Target: YokE-like PH domain-containing protein from Micrococcales

Target sequence: MAAAASRTRSTAEYDAFGPWVDPVRSPEDVPRLYQDYPLDLAGSRLVLKVPRDIARRDATPDMDLYDHLLVLGTDRFVALSRREGARYDVRDVPYDRVAAVRTSVDLLDGRLAVHALAGAPVRVRYSGSSADVIEELVDLLRLLAWPVGASGATGAPGASGGVDPGPGLGKLSRRALGDREIGLLAAYREVADREPGLRTLAAHPRRTVPPARCALRRVAHVLRPMTVQGAVVCSDGRELQVFGRASWLVRGRTPVHSDSRLVLPLDRLTAVTTRRHPRYPGVAVVTLRAGDTALDLPVPAGSDAERVLTGLTGARLDA

Starting minibinder: MKEYTLEEIKEELEKMGVSPEKIEIVLKRARMSPYYFDLTQLLIYDYKFDGKIDKKLLDYIVNG

Computed backbone of the complex, before any changes:
């Protein structure tokens, strides 16, 4: 009786439920769980609902079907996250306190991280089929959090007022990445085509590295080497952008097909340090710091990426 | 190679005899940084392979 009745009752939320991240454009679109949150929909630039990762056949009208509500509001990014017992947590980050944004997509496994100058990052999982909607959110967040002209008098690198078309995807980038990183190159090209001030500062293909000799007694390292994934490091003088894979270090030699993008404003970056990996001396770990945010970025030791990244804070004295 | 969850990492560190104080620090860092998450997995993997805790690696993770 009760099971059959539950399956035949329907709600608008249940009827609309699917794997996609969808905009919330009217009060009727707000998931039931979040309806007591004081949402200023008219004042928001974008509101998205992120579905729970369950199959449609496992969903019922009685369930709370959305893991998140994401809001680009007037002065802050807000994330509501579902918890047990028909409750939710609220995390908000004022735009002037956003330190960095990272996305990654590995097939259907999409991940968004919004890093703050204070506190832990906001993390969201979504279906990779909604990557375009999440990239729209990311690009709007960048515009709101560190708008052009807010960071200082001069703006773009090489700025005598003209747009300098960067080197783009030159011979070096193609030689540096080759056929093994076609997806990485494509991800870079897509952004570079729409952001003409973006210049490549460094690029490297994936590289398999051996462990230090003192670790060789652990035979599993020989059978499963560590691979530093490829990356393209770019800037337009305002933002640092790093294109890579979902993980920066991966065990084994199997090619990966994931994509990731890290974006941060240079004027919120407070320190960059580098150190060697304790097990893999061929790996340098560059740490980008902005307040409480510390982003550890493994790169090949002695690489252009290590040199360029560690040089960033030295250049930011008075400009 | 098995990829662990944070809950599994806690369980494995407890089985290894790592002190609760050090486990707290390790989990905090692994939650905040994929680099420390990977280092912690290496620590567990090495222990499962030869039964020994790499004390230098544990100290590196704990003292950051």
């Amino acid at each position: 009786m009760a099971a059959a009745a539950s399956r035949t009752r329907s709600t608008a939320e249940y009827d609309a439920f699917g794997p996609w991240v969808d905009p919330v454009r009217s009060p009727e679109d707000v998931p039931r769980l979040y309806q007591d949150y004081p949402l200023d929909l008219a004042g928001s630039r974008l509101v998205l609902k992120v579905p729970r990762d369950i199959a449609r056949r496992d969903a019922t009208p009685d369930m709370d079907l959305y893991d998140h509500l994401l809001v680009l509001g007037t002065d802050r990014f807000v994330a509501l996250s579902r918890r047990e017992g028909a409750r939710y947590d609220v995390r908000d980050v004022p735009y002037d306190r956003v330190a960095a944004v990272r996305t990654s997509v590995d097939l259907l496994d999409g991940r968004l991280a919004v890093h703050a100058l204070a506190g832990a990052p906001v993390r969201v999982r979504y279906s990779g089929s909604s990557a375009d909607v999440i990239e729209e959110l990311v690009d709007l967040l960048r515009l709101l959090a560190w708008p052009v002209g807010a960071s200082g008098a001069t703006g773009a690198p090489g700025a005598s007022g003209g747009v300098d078309p960067g080197p783009g995807l030159g011979k070096l980038s193609r030689r540096a990445l080759g056929d093994r990183e076609i997806g990485l190159l494509a991800a870079y090209r897509e952004v570079a085509d729409r952001e003409p001030g973006l210049r490549t500062l460094a690029a490297h293909p994936r590289r398999t590295v051996p462990p230090a000799r003192c670790a060789l007694r652990r035979v599993a390292h020989v059978l499963r080497p560590m691979t530093v994934q490829g990356a393209v490091v770019c800037s337009d003088g305002r933002e640092l952008q790093v294109f890579g894979r979902a993980s920066w270090l991966v065990r084994g030699r199997t090619p990966v097909h994931s994509d990731s993008r890290l974006v941060l404003p240079l004027d919120r970056l407070t320190a960059v340090t580098t150190r060697r990996h304790p097990r893999y001396p061929g790996v340098a770990v560059v740490t980008l710091r902005a307040g409480d945010t510390a982003l550890d970025l493994p790169v090949p030791a002695g690489s252009d990426a290590e040199r360029v990244l560690t040089g960033l804070t030295g250049a930011r004295l008075d400009a | 190679m098995k990829e662990y969850t944070l809950e599994e990492i806690k369980e494995e560190l407890e089985k290894m005899g790592v002190s609760p104080e050090k486990i707290e620090i390790v989990l905090k860092r692994a939650r905040m940084s994929p680099y420390y998450f990977d280092l912690t997995q290496l620590l567990i993997y090495d222990y499962k392979f030869d039964g020994k805790i790499d004390k230098k690696l544990l100290d590196y993770i704990v003292n950051g």

Every structure and binding outcome here came from computational prediction, not measurement.

## Mutant 1

Following S33P+Y45D, the binder was predicted to bind far more weakly than the starting design, the first reference. Binder Ser33 had hydrogen-bonded to target Asp296, and Tyr45 in helix 3 had rested on target Ala220. The mutant could not be placed reliably, but proline lacks serine's hydroxyl and aspartate lacks a ring, so either mutation may have removed a useful contact.

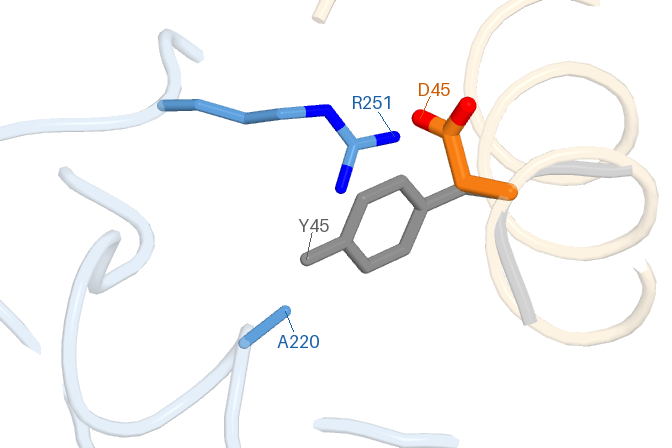
Y45D overlaid on the reference pose, with the old side chain gray, the new one orange, and target Ala220 and Arg251 blue. Here and below, any dashes link polar atoms that lie close in one sampled model; the text goes by what most predictions agree on, which may be fewer bonds.

## Mutant 2

The computed verdict on D46Q+G64T was strongly detrimental. Binder Asp46 in helix 3 had formed salt bridges with target Arg218 and Arg279, while the backbone of terminal Gly64 had bonded to target Arg275. No dependable pose emerged. Removing a negative charge beside two arginines was a plausible cause.

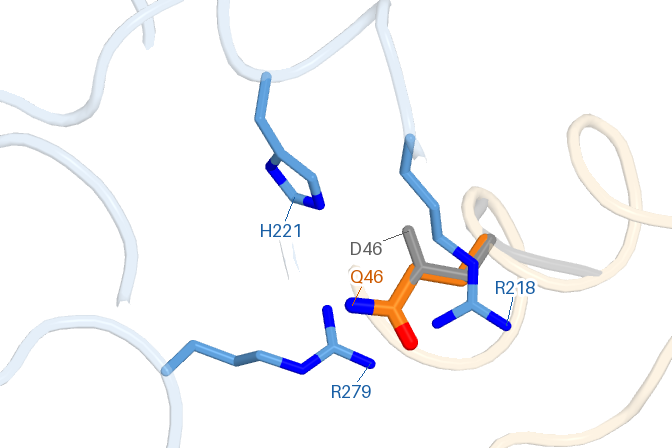
D46Q overlaid on the reference pose, with target Arg218, His221 and Arg279.

## Mutant 3

For Y35L+L42K+D54Q, predicted affinity was far lower than the reference's, and the binding mode was uncertain. In helix 3, binder Tyr35 had packed against target His277, Val285 and Asp296, and Leu42 had grazed target Arg251 and Arg279. Binder loop residue Asp54 had paired with target Arg218 and Arg279. Losing a ring and making the binder more positive near arginines could both have hurt.

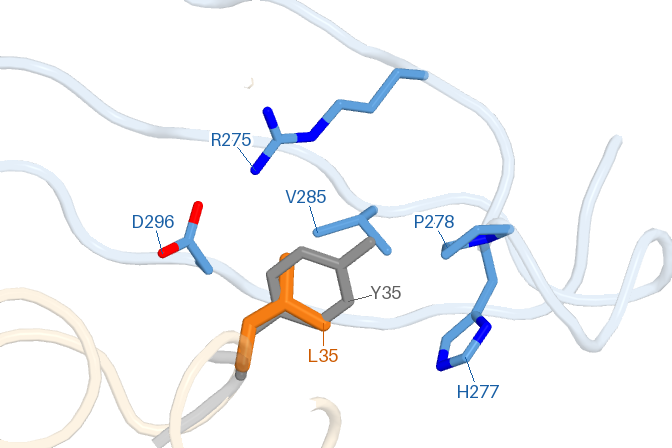
Y35L overlaid on the reference pose, with target His277, Val285 and Asp296.

## Mutant 4

With Y35F+Y36M, modelled binding got better, and this mutant became the reference. Binder Phe35 kept the tyrosine's packing partners and added target Leu249, suggesting that a nonpolar ring suited this patch. Binder Met36 gave up a hydrogen bond to target Arg275, while binder Tyr60 gained backbone-mediated bonds with target Arg275 and Arg276. Neither mutation could be credited alone.

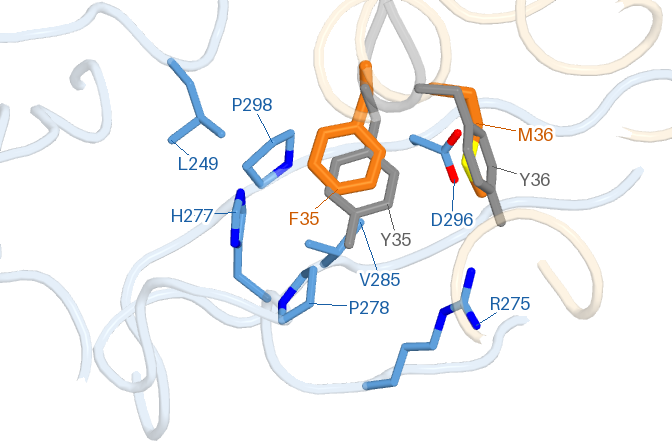
Y35F+Y36M with target Leu249, Arg275, His277, Val285 and Asp296.

## Mutant 5

After F35K+K52V, the binder was expected to bind much more weakly, and had no trustworthy pose. Binder Phe35 had nestled among target Leu249, His277, Val285 and Asp296, whereas loop residue Lys52 had only brushed target Arg218. Replacing the well-packed ring with a charged chain seemed the likelier cause.

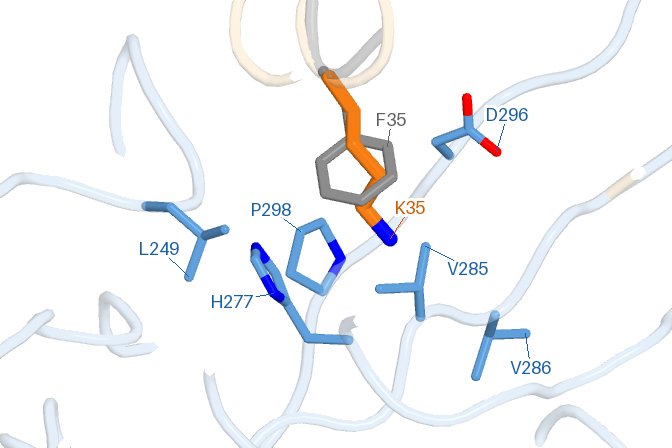
F35K overlaid on the reference pose, with target Leu249, His277, Val285 and Asp296.

## Mutant 6

L42E+Y60F+G64D was predicted to be beneficial, and all three mutations were carried forward. Binder Glu42 traded leucine's packing against target Arg279 for a salt bridge with target Arg251. Binder Asp64 replaced a backbone bond to target Arg289 with salt bridges to that residue and target Arg275.

In helix 4, binder Phe60 lost the hydroxyl's hydrogen bonds but stayed against target Arg275 and Pro278 and reached Val285. Together, the new contacts apparently outweighed the losses, which included the bridge from binder Asp46 to target Arg218.

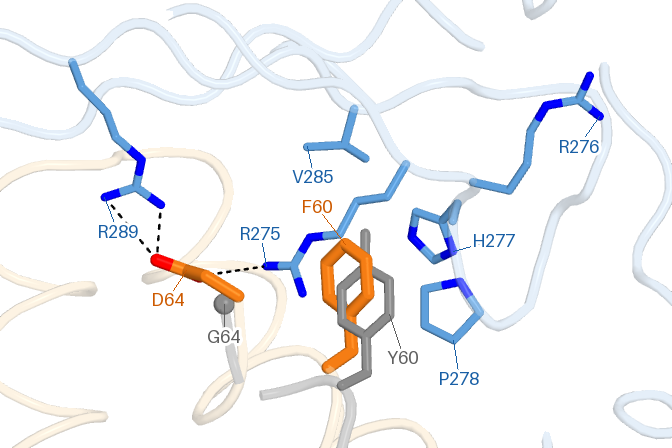
Y60F+G64D with target Arg275, Pro278, Val285 and Arg289.

## Mutant 7

Against the new reference, R29W+L39Y+D54Q had far lower computed affinity and no reliable placement. Binder Arg29 in helix 2 had paired with target Asp296, despite lying near the like charges of target Arg275 and Arg289. Binder Leu39 had scarcely reached target His277, and Asp54 had bridged target Arg218 and Arg279. Lost charge pairs or added bulk could have been responsible.

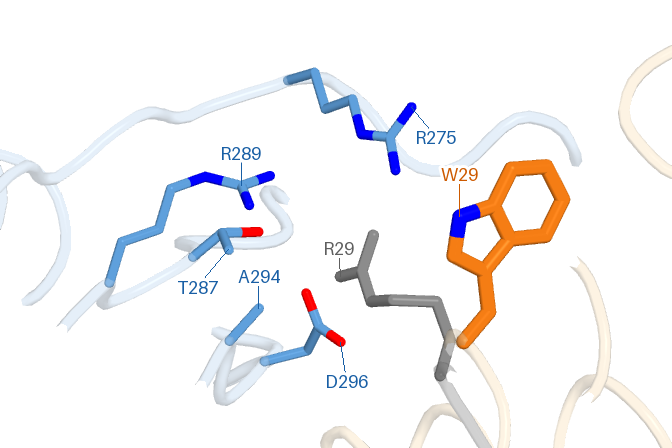
R29W overlaid on the reference pose, with target Arg275, Arg289 and Asp296.

## Mutant 8

When it came to F35Y+K52Q+N63L, predicted binding got worse. Binder Tyr35 retained the ring's packing and added a hydrogen bond to target His277. However, binder loop positions 52 and 63 lost their backbone bonds to target Arg218 and Arg275, respectively. Those losses, or the cost of burying a hydroxyl, may have outweighed the new bond.

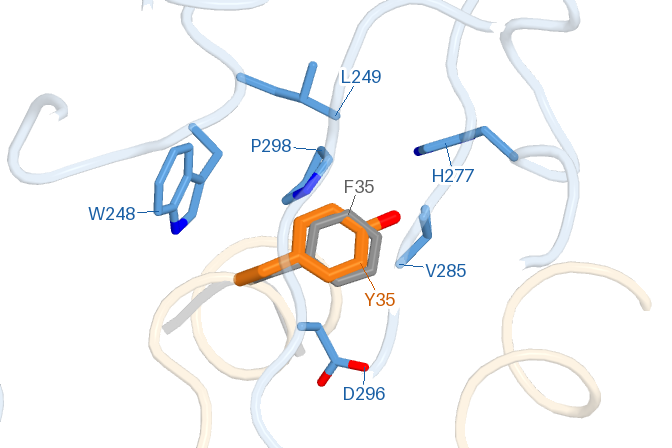
F35Y with target Leu249, His277, Val285, Asp296 and Pro298.

## Mutant 9

Following P34D+K56E, the binder bound more weakly in the prediction. At the start of helix 3, binder Asp34 turned proline's faint contact with target Arg102 into salt bridges with target Arg102 and Arg123. Binder position 56 in helix 4 remained marginal, near target Pro278. Meanwhile, binder Met32 left target Thr293 and Ala294 and met Ala120, so the new bridges may have come at the expense of neighbouring packing.

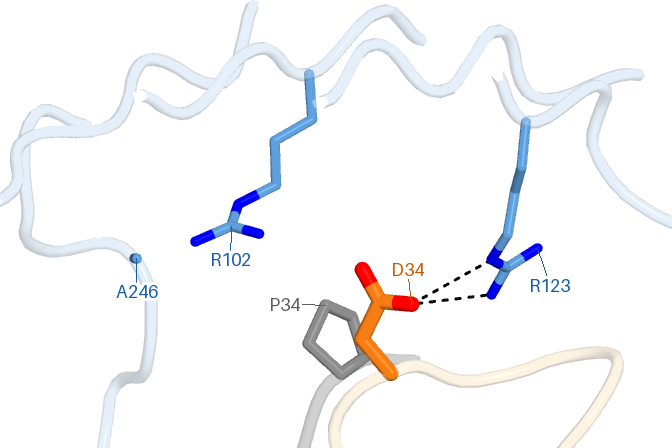
P34D with target Arg102, Arg123 and Ala246.

## Mutant 10

The modelled effect of R31E+F49A was inconsequential, and the reference stood. In helix 2, binder Glu31 kept the backbone bond to target Arg123 and added packing against target Ala120. In helix 3, binder Ala49 lost most of the ring's contact with target His221. Either both mutations mattered little or their effects cancelled.

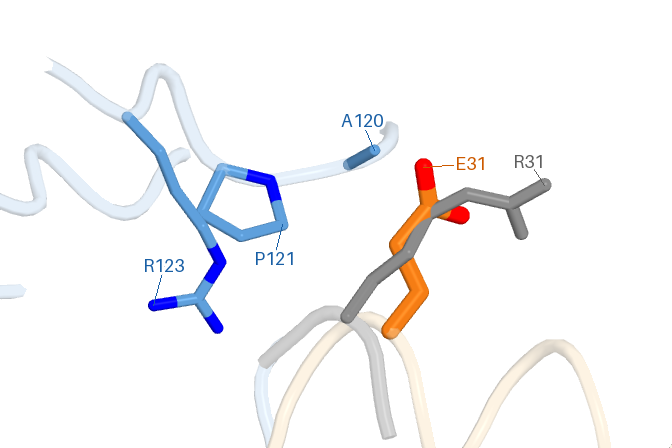
R31E with target Ala120, Pro121 and Arg123.

## Mutant 11

For E42H+F49R, predicted affinity was similar to the reference's, and neither mutation was kept. Binder His42 lost the salt bridge to target Arg251, and Arg49 lost the packing against target His221. Binder Asp50 and Lys52 also lost their bonds to target Arg218. These contacts therefore appeared dispensable in this setting.

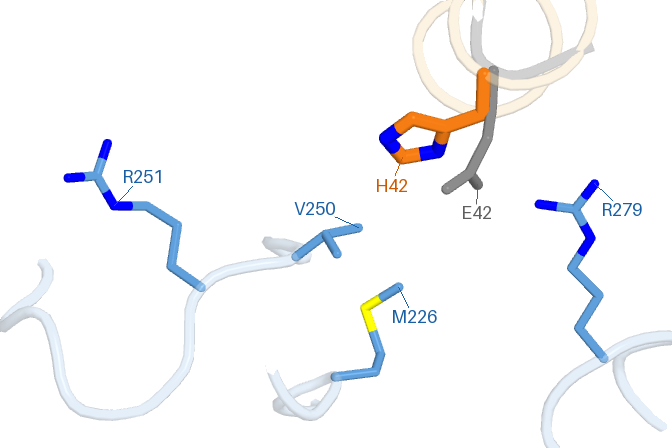
E42H with target Arg251 and Arg279.

## Mutant 12

With A30G+K52A, computed binding got far worse. Binder position 30 in helix 2 lost a glancing contact with target Arg123, and position 52 lost its backbone bond to target Arg218. That bond had also vanished in mutant 11, so the contacts explained the drop poorly. Glycine may have destabilised the helix.

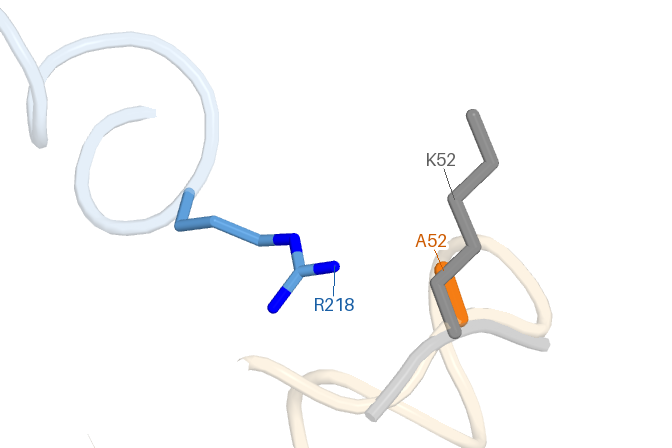
K52A with target Arg218.

## Mutant 13

After F49R+F60M, the binder was predicted to bind far more weakly. Both positions kept their partners: target His221 for binder Arg49, and target Arg275, Pro278 and Val285 for binder Met60. Elsewhere, binder Met32 slipped off target Thr293 and Ala294. Since F49R had been tolerated in mutant 11, suspicion fell on F60M, whose flexible chain may have been a poor substitute for a flat ring.

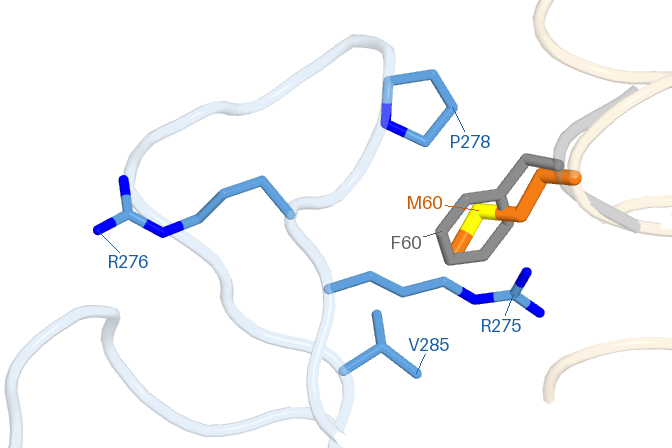
F60M with target Arg275, Pro278 and Val285.

## Mutant 14

F49E+L57M was computed to make little difference and was not retained. Binder Glu49 lost contact with target His221, while Met57 in helix 4 settled against target Arg279, which leucine had only skimmed. The result again suggested that binder position 49 did not need a ring.

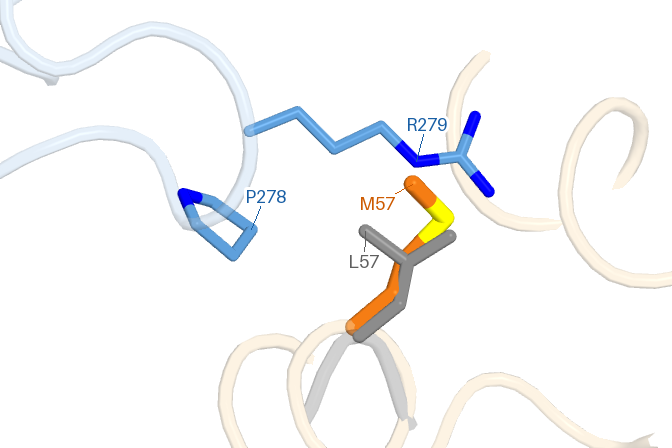
L57M with target Pro278 and Arg279.

## Mutant 15

Expected affinity for P34L+L39I was close to that of the reference, which stayed in place. Both helix 3 positions remained peripheral, with binder Leu34 lightly touching target Arg102, Ala246 and Ser247, and Ile39 just reaching target His277. Binder Met32 changed partners as in mutant 9, so that shift alone probably did not explain the earlier decline.

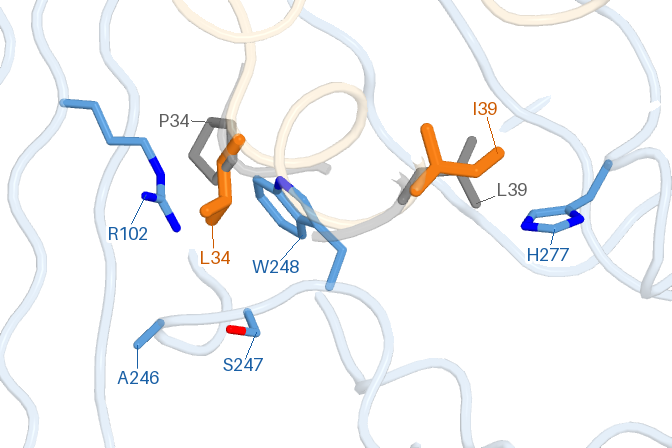
P34L+L39I with target Arg102, Ala246, Ser247 and His277.

## Mutant 16

When it came to R31E+N63S, predicted binding got better, making this mutant the reference. Binder Glu31 kept its backbone bond to target Arg123 and packed against target Pro121. Binder Ser63 hydrogen-bonded to target Arg275 in place of asparagine's backbone bond, although binder Asp64 lost its bridge to that arginine. R31E had brought no gain alongside F49A, hinting at a role for serine, but neither mutation was tested alone.

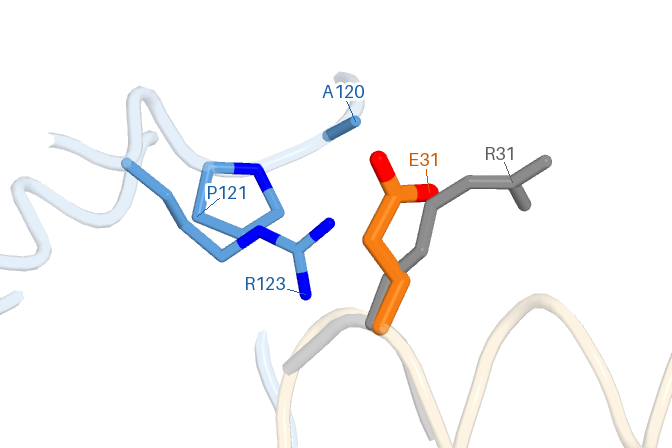
R31E with target Ala120, Pro121 and Arg123.

## Mutant 17

Following L6I+D54V, modelled binding was far weaker. Binder position 6 in helix 1 lost only a slight touch on target Arg123. Binder Asp54 had packed against target Arg218 and paired with Arg279, whereas valine made no lasting contact. Binder Asp50 also lost its bridge to target Arg218. Removal of the acid at position 54 was the more likely cause.

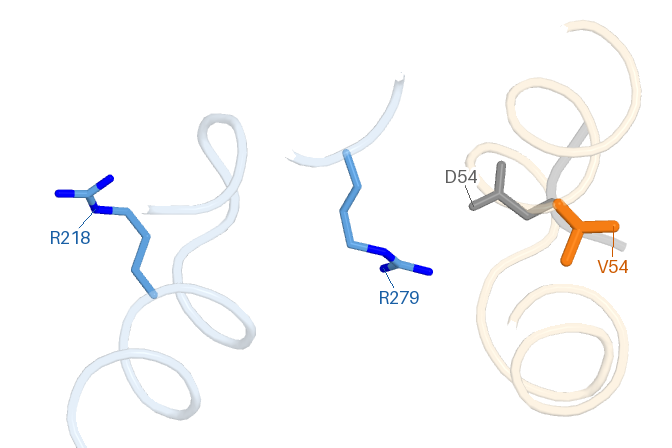
D54V with target Arg218 and Arg279.

## Final design

The best design was mutant 16, which carried R31E+Y35F+Y36M+L42E+Y60F+N63S+G64D relative to the start. It was predicted to bind far better than the starting design, with a confidently modelled interface.

Final sequence: MKEYTLEEIKEELEKMGVSPEKIEIVLKRAEMSPFMFDLTQELIYDYKFDGKIDKKLLDFIVSD

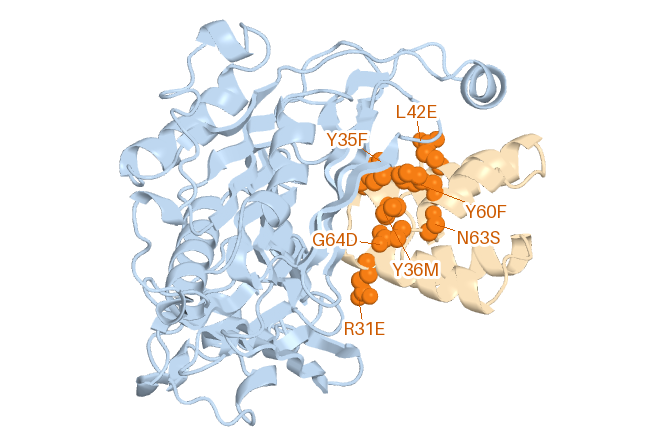
The final complex, with the target pale blue, the binder pale orange and the side chains that differ from the start as orange spheres.

## What the target wanted

The predictions favoured two aromatic anchors on the binder. Phe35 lay against target Leu249, His277, Val285, Asp296 and Pro298, and Phe60 against target Arg275, Pro278 and Val285. Phenylalanine replaced tyrosine at each site in an improved mutant, while every mutant lacking one of these rings fared far worse, though always with other mutations present.

They also favoured acidic residues facing the target's arginines. Binder Asp46 and Asp54 paired with target Arg279, and every mutant that replaced either dropped sharply, again never as a single mutation. At the binder's tail, the preferred design had Asp64 paired with target Arg289 and a small polar Ser63 bonded to target Arg275. Target Asp296 was met by a positive charge and a hydroxyl, from binder Arg29 and Ser33. Binder positions 42 and 49 appeared more tolerant.

The predictions argued against nonaromatic residues at binder positions 35 and 60, against neutralising Asp46 or Asp54 and, less clearly, against placing glycine in helix 2 or replacing Lys52. Extra polar contacts were no guarantee, since the Asp34 mutant gained salt bridges and still declined. The favoured binder kept both rings packed and its central aspartates paired with the target.